# Reading a minibinder's interface with an AcrR family regulator

The target is an AcrR family DNA-binding transcriptional regulator from Pseudomonadota: MPKLGMEAIRRRQVMDAVIHILSTQDWRDLTIREVSDVAGISSGVVTHYFSNKRALTLDAINDAILQYVKALGKIEHRRGAIVDRLIALIDFVSQPSPPGIPDWRFWLGLLGRMPFDRVLQAEVQKVHRLYAEIVARLIEAGIEGREFRPDRTPQDIALKFVSAAVGMYALMVADPQDMPPERCRRLLLDLLGQDLGLTLAEMPAAPARLISKPA

The starting design is a 67-residue minibinder: SAIEERFKGMSPLAIIAALFAILDEIEDDDDDDDDDDDDEIAEAKKLLRKYKKKLGYSDRVIDTQLA

A model of the two together, with the target as the first chain:
């Protein structure tokens, strides 16, 4: 491919490498060698992108956020029962993500930096508000469809849920033997199910169980 | 626009999420080589760029996502 097509491919490779490093290592001090090793491309190519380390890091974080937003949108707007979509949201935040989509390790890294970086704080704020907004909209839709009838507002249920997930991210990293992804999933299902008056925690990941739900 | 009216009251990032879902649904539609789908794809991509710019994303990020 000519340089124009190769530049887009190389930019994608560099972004993916930075996102991986931010998800698995101390991202505060990225190096050309680390990016080169992870991306599988020459240090000369990485140096082209690394001449402005701050901009590269922010671009990679924003790209990762947009991939996360894309995944959330697919879950919110898919066809099917509201309960299935809420379970899918819980699976999305509690289980390891496919490559290129951030999970709890990525988010915890940003959470640790945002008290000292207003740009990162603003990005984290927007994403957490989005997730709470999506959960609240799904709950509103379920109420309209008479799938459940909570005694609290959808906004309060959603904020409580997002707050709990953030807290669990810290424990998933600090104490993974006691807070593995499956336990996080069960606790979030319990939390949301209790607020909605549903028994979500006994459901497997498979949709077949939702078809046989009571009355 | 008609698409944009569907998003009244939504945050810019929520609009982006919804636009991604619209594009994904069009791609998953069976054998849709319809010219109307091309117009809808173009409009959704135009709106994605608009809202990504509104959130302050760099052109590098915007172009990477829509290429």
């Amino acid at each position: 491919m000519p340089k124009l097509g190769m530049e887009a491919i190389r930019r994608r490779q560099v972004m993916d490498a930075v996102i991986h490093i931010l998800s698995t290592q101390d991202w505060r001090d990225l190096t050309i060698r680390e990016v080169s090793d992870v991306a599988g491309i020459s240090s000369g190519v990485v140096t082209h992108y690394f001449s402005n380390k701050r901009a590269l890091t922010l671009d990679a974080i924003n790209d990762a956020i947009l991939q996360y937003v894309k995944a959330l949108g697919k879950i919110e707007h898919r066809r099917g029962a509201i309960v299935d979509r809420l379970i899918a949201l819980i699976d999305f935040v509690s289980q390891p993500s496919p490559p290129g989509i951030p999970d709890w390790r990525f988010w915890l890294g940003l959470l640790g930096r945002m008290p000292f970086d207003r740009v990162l704080q603003a990005e984290v704020q927007k994403v957490h508000r989005l997730y709470a907004e999506i959960v609240a909209r799904l709950i509103e839709a379920g109420i309209e469809g008479r799938e459940f009838r909570p005694d609290r507002t959808p906004q309060d249920i959603a904020l409580k849920f997002v707050s709990a997930a953030v807290g669990m991210y810290a424990l998933m990293v600090a104490d993974p033997q006691d807070m593995p992804p499956e336990r996080c999933r069960r606790l979030l299902l319990d939390l949301l199910g209790q607020d909605l008056g549903l028994t979500l925690a006994e459901m497997p990941a498979a949709p077949a169980r939702l078809i046989s739900k009571p009355a | 626009s008609a698409i944009e009216e569907r998003f009244k009251g939504m945050s810019p990032l929520a609009i982006i999420a919804a636009l991604f879902a619209i594009l994904d649904e069009i791609e998953d539609d069976d054998d849709d080589d319809d010219d109307d789908d091309d117009d809808e794809i173009a409009e959704a991509k135009k709106l994605l760029r608009k809202y990504k710019k509104k959130l302050g994303y760099s052109d590098r990020v915007i172009d990477t996502q829509l290429a």

The site is mostly helical. One stretch of the target runs from D59 through L66 and K70 to H77, another supplies K126, V127, L130, E133 and R137, and the region around R11 adds a further patch. The binder meets these with helices 2, 3 and 4 and the loops leading into helices 2 and 4.

All structures and binding outcomes here are computational predictions, and none comes from an assay. Each step makes a mutation in the baseline, meaning the best design so far, and is compared with it.

## Helix 2 and the loop leading into it

Step 1 builds A21->Y from the starting design, and the variant is predicted to be neither a stronger nor a weaker binder. Binder A21, in helix 2, rests against target H77. Tyrosine keeps that contact, hydrogen-bonds to the H77 backbone and reaches target R78. Among other shifts, however, binder D24 stops packing against target K74 and binder E25 loses its salt bridge to target R79, so gains and losses may cancel. The baseline keeps alanine.

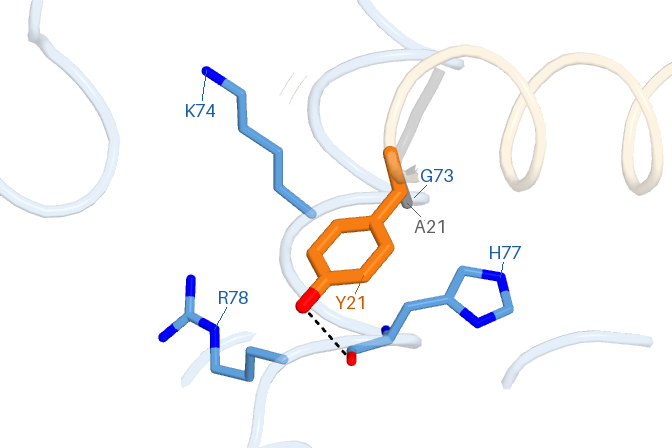
A21->Y beside target G73, K74, H77 and R78, with the old side chain in gray, the new one in orange and target residues in blue. Only one of the repeated predictions is pictured each time, with dashes for its possible hydrogen bonds; the text follows the consensus of the predictions, so the two can differ.

Step 2, L13->A, likely disfavors complex formation. From helix 2, binder L13 nestles among target V69, K126, V127 and L130, a largely hydrophobic patch, whereas alanine reaches only L130. New hydrogen bonds from binder L55 to target K126 and from binder Y57 to target E123 do not make up the difference. The patch probably needs leucine's nonpolar bulk, and L13 stays.

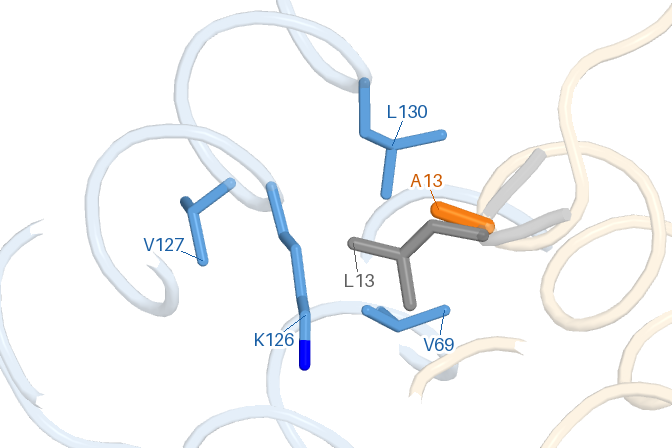
L13->A among target V69, K126, V127 and L130.

Step 3 is S11->N, under which predicted affinity goes down. Binder S11, in the loop before helix 2, hydrogen-bonds to target E133 through both its backbone and its side chain. Asparagine retains a side-chain bond but loses the backbone one. A plausible reading is that serine is short enough to let the carboxylate approach the hydroxyl and main chain together. The mutation is dropped.

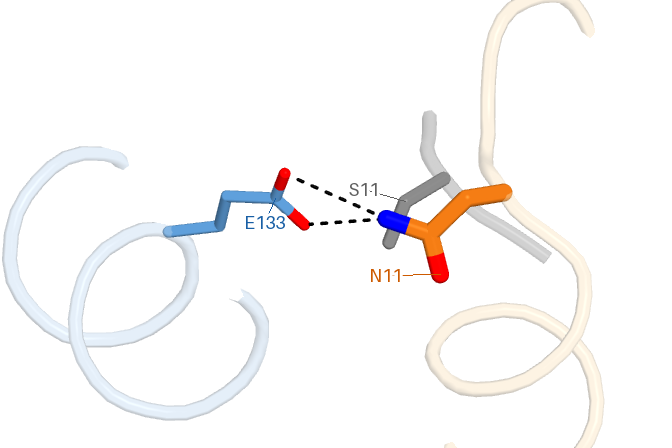
S11->N next to target E133.

## Helix 4 and the loop leading into it

Step 4 looks at Y57->K, and the predicted call is a large reduction in binding. Binder Y57 lays its ring against target N62 and L66 from the loop before helix 4, while lysine finds no lasting contact. Binder K52 also comes away from target L66, and binder L13 from target V127. A flexible, charged chain seems a poor substitute for a broad ring that may support the surrounding packing too. Y57 is retained.

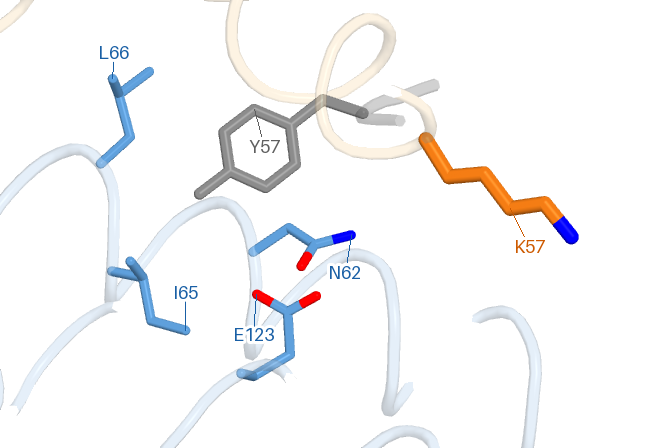
Y57->K with target N62, I65, L66 and E123.

Step 5 makes the V61->F variant, which is likely to bind about as well as the baseline. Binder V61, in helix 4, touches target D59 and N62, and phenylalanine extends that footprint to D63 and L66. Meanwhile binder K52 loses target L66, and binder S58 loses its hydrogen bond to target D59. The ring apparently fits, but may just trade one set of contacts for another. Valine stays.

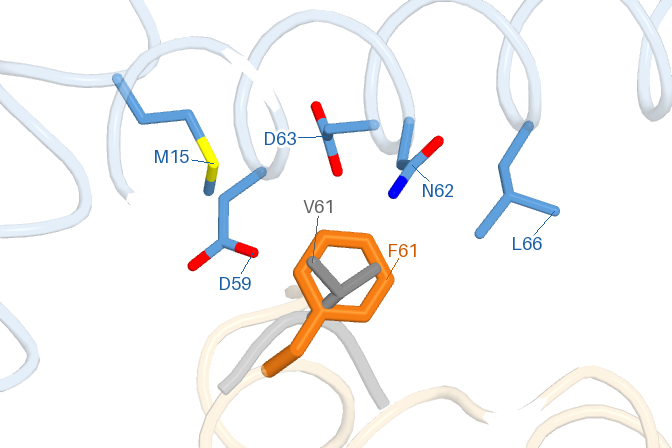
V61->F with target M15, D59, N62, D63 and L66.

## The loop facing target R137

For step 6, M10->Y, the predicted change in binding is an increase. Binder M10, in the loop before helix 2, lies against target R137. Tyrosine preserves that packing and adds a hydrogen bond to the arginine, while binder F7 gains contact with target H77. The benefit plausibly comes from pairing a flat ring with a hydroxyl, since arginine offers both a surface to lie on and hydrogen-bond donors. M10->Y is carried forward as the new baseline.

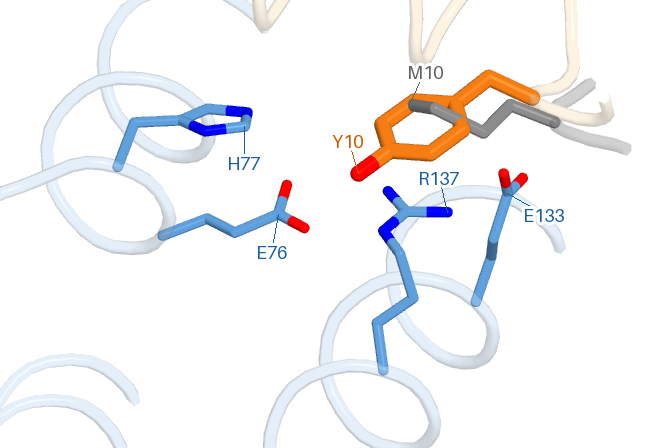
M10->Y with target E76, H77, E133 and R137.

## Along helices 2 and 3

Step 7 builds A44->T on that baseline, giving a binder modelled as neither stronger nor weaker. At this helix 3 position, neither alanine nor threonine holds a contact with the target, so the added hydroxyl has no partner there. The salt bridge from binder E25 to target R79 disappears without evident cost. A44 remains.

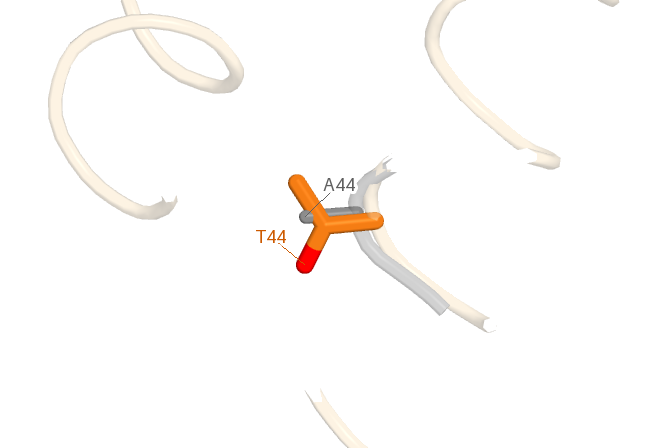
A44->T, with no target residue near enough to be drawn.

Step 8, F20->Y, likely leaves complex formation unaffected. Binder F20, in helix 2, leans on target K70, whose long hydrocarbon stem can suit an aromatic ring. Tyrosine does the same, and its hydroxyl makes no new bond to the target. The baseline keeps phenylalanine.

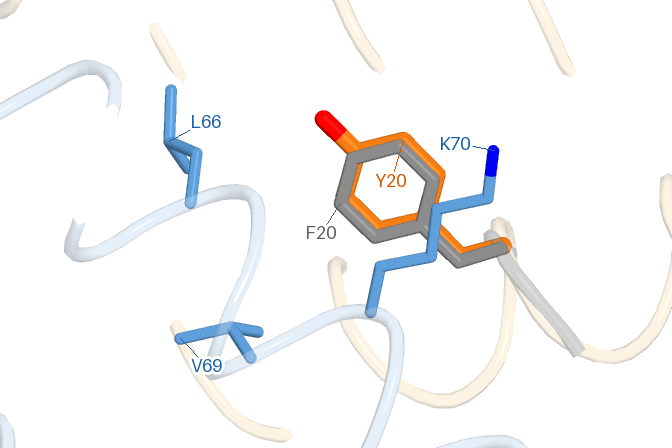
F20->Y beside target L66, V69 and K70.

Step 9 is L48->M, and computed affinity holds steady. Binder L48 sits in helix 3 without consistently touching the target, and methionine is no different. Binder R60 slips off target F50, apparently harmlessly. The result fits a conservative swap away from the contact surface, and the mutation is not kept.

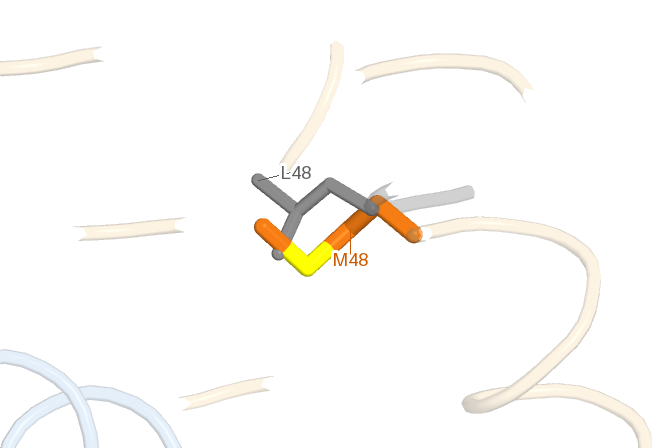
L48->M, with no target residue close enough to show.

## Helix 4 between target R11 and D59

Step 10 looks at R60->D, and the prediction is no real effect on binding. In the baseline, binder R60 packs against target R11 and F50 and forms a salt bridge with target D59. Aspartate forms a salt bridge with R11 instead, but gives up F50 and brings its negative charge close to D59. With both charges on offer from the target, either sign gets a partner and a like-charged neighbor, which may explain the tie. R60 stays.

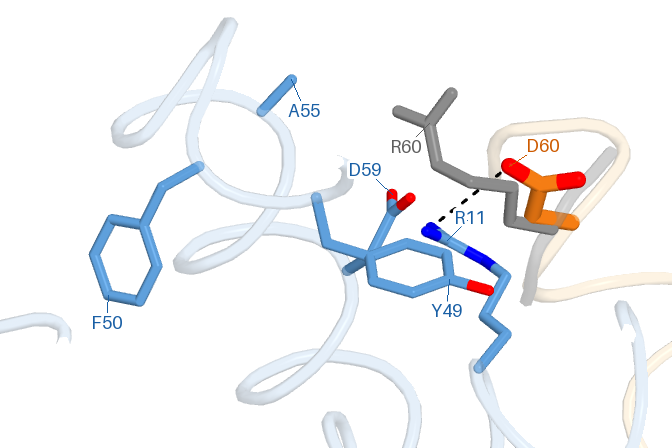
R60->D with target R11, Y49, F50, A55 and D59.

## The contact face of helix 2

Step 11 makes the A14->G variant, expected to bind about as well as the baseline. Binder A14 only grazes target L130, E133 and R137, as does glycine, so the methyl group seems to contribute little. Binder R60 again loses target F50. Glycine generally destabilizes helices, but no binding penalty is predicted here. Alanine is retained.

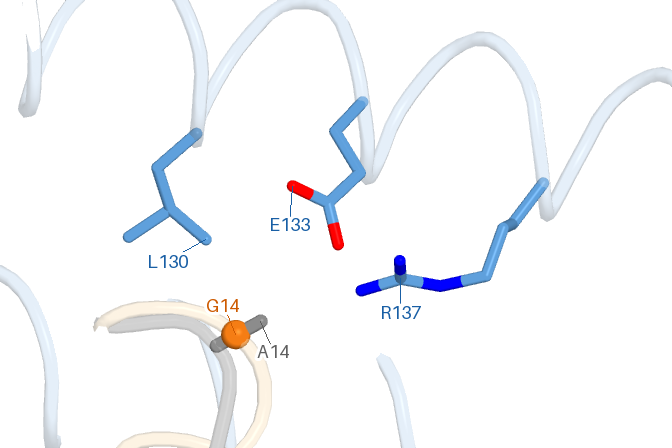
A14->G near target L130, E133 and R137.

For step 12, A21->Q, the computed change in binding is a decrease. Glutamine touches target H77 as alanine does, but binder F7 and A18 both lose their contacts with that histidine. The salt bridge from binder E25 to target R79 also goes, while binder L55 gains a backbone hydrogen bond to target K126. Size alone is an unlikely cause, because the larger tyrosine is tolerated in step 1, albeit on the earlier baseline. More probably, glutamine disturbs its neighbors' packing around target H77. A21 stays.

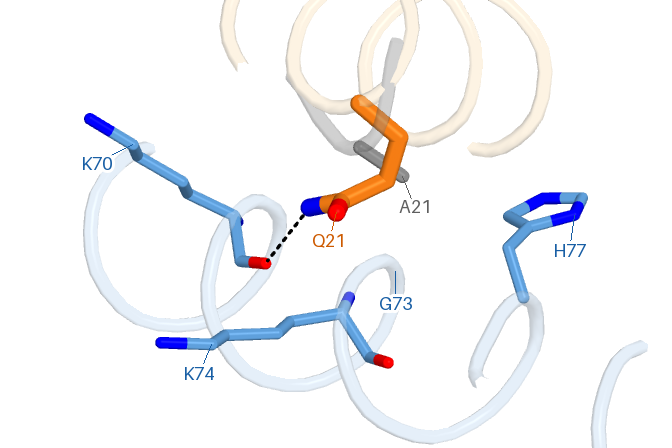
A21->Q beside target K70, G73, K74 and H77.

Step 13 builds F20->M from the baseline, and it is predicted to be neither stronger nor weaker. Methionine keeps the ring's contact with target K70 and also reaches L66. Elsewhere, binder Y10, A21 and D24 pick up target H77, K74 and K70 respectively, while binder R60 loses target F50. Added contacts evidently need not improve predicted binding, and the mutation is left out.

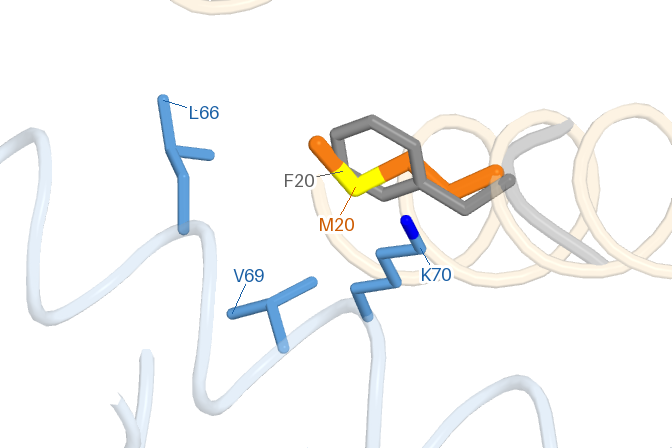
F20->M beside target L66, V69 and K70.

## Around target L66 and K70

Step 14, K52->M, likely favors complex formation. Binder K52, in helix 3, packs against target L66, and so does methionine. The likely gain is chemical: an uncharged chain of similar length can cover leucine without holding a charge beside a nonpolar surface.

Binder E25 loses its salt bridge to target R79, and binder L55 gains a backbone hydrogen bond to target K126. That bond also appears with L13->A and A21->Q, both predicted to weaken binding, so it is a doubtful explanation on its own. K52->M joins M10->Y in the baseline.

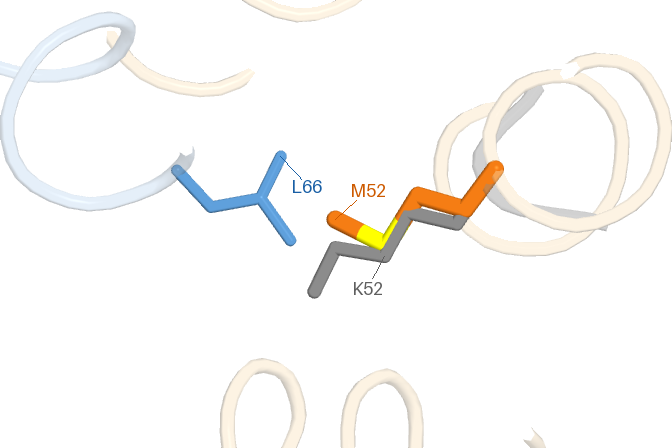
K52->M next to target L66.

Step 15 makes F20->Y on the updated baseline, and predicted affinity again holds steady. Either ring rests on target K70, and a new hydrogen bond from binder Q65 to the backbone of target D63 brings no clear benefit. Having methionine at binder position 52 does not change the answer from step 8, so F20 remains.

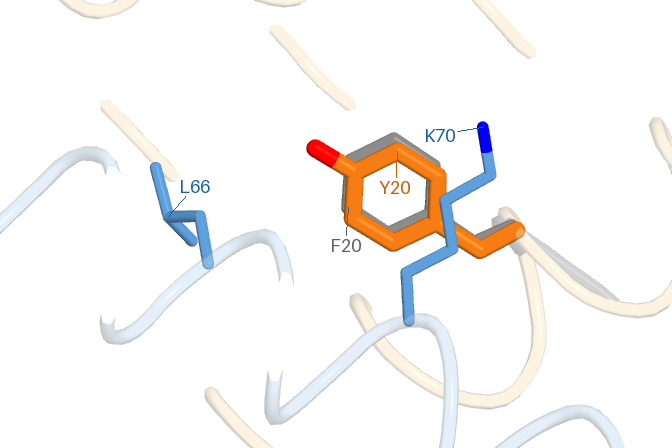
F20->Y beside target L66 and K70.

## Helix 4 and the target's N-terminal region

Step 16 looks at R60->F, and the predicted call is essentially unchanged binding. Phenylalanine gives up arginine's salt bridge to target D59 and its contact with target F50, packing against target R11 and M15. Binder L55 also loses its bond to target K126, and binder V61 leaves target N62. The new nonpolar contact may compensate, but together with R60->D this suggests the original salt bridge is dispensable. The baseline keeps arginine.

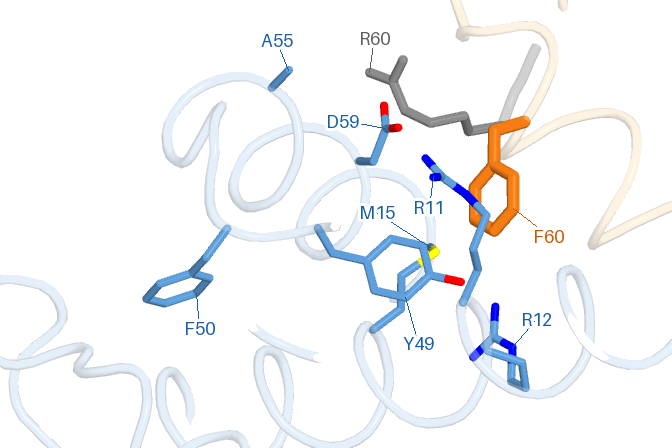
R60->F with target R11, R12, M15, Y49, F50, A55 and D59.

## The whole interface

The best design overall is M10->Y/K52->M, predicted to bind far better than the start: SAIEERFKGYSPLAIIAALFAILDEIEDDDDDDDDDDDDEIAEAKKLLRKYMKKLGYSDRVIDTQLA

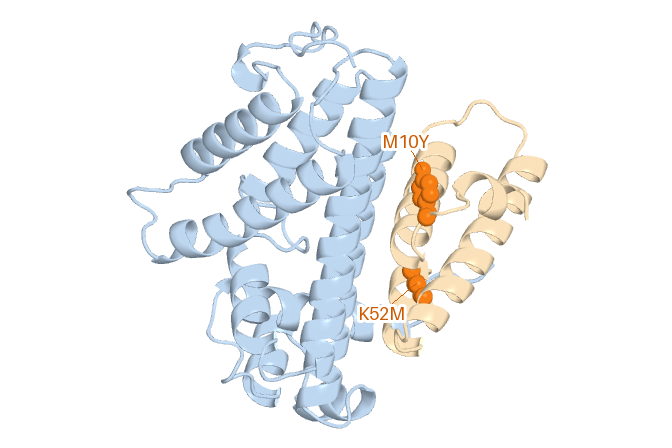
The final complex, with the target in pale blue, the binder in pale orange and the side chains changed by M10->Y/K52->M as orange spheres.

The predictions favor substantial, uncharged side chains over this target's hydrophobic patches. That means leucine at binder position 13 against target V69, V127 and L130, an aromatic ring at 57 over target N62 and L66, and methionine at 52 against that same L66. At the charged patch, they favor serine at binder position 11 for its backbone and side-chain bonds to target E133, and tyrosine at 10 to both pack against and hydrogen-bond to target R137.

Other binder positions look more permissive. Position 20 accepts F, Y or M, position 60 accepts R, D or F, and position 61 accepts V or F, while the modest swaps at 14, 44 and 48 make little predicted difference. Alanine is enough at 21, beside target H77.

The predictions argue against trimming binder L13 to alanine, lengthening S11 to asparagine, placing glutamine at 21 and, most strongly, replacing the Y57 ring with lysine.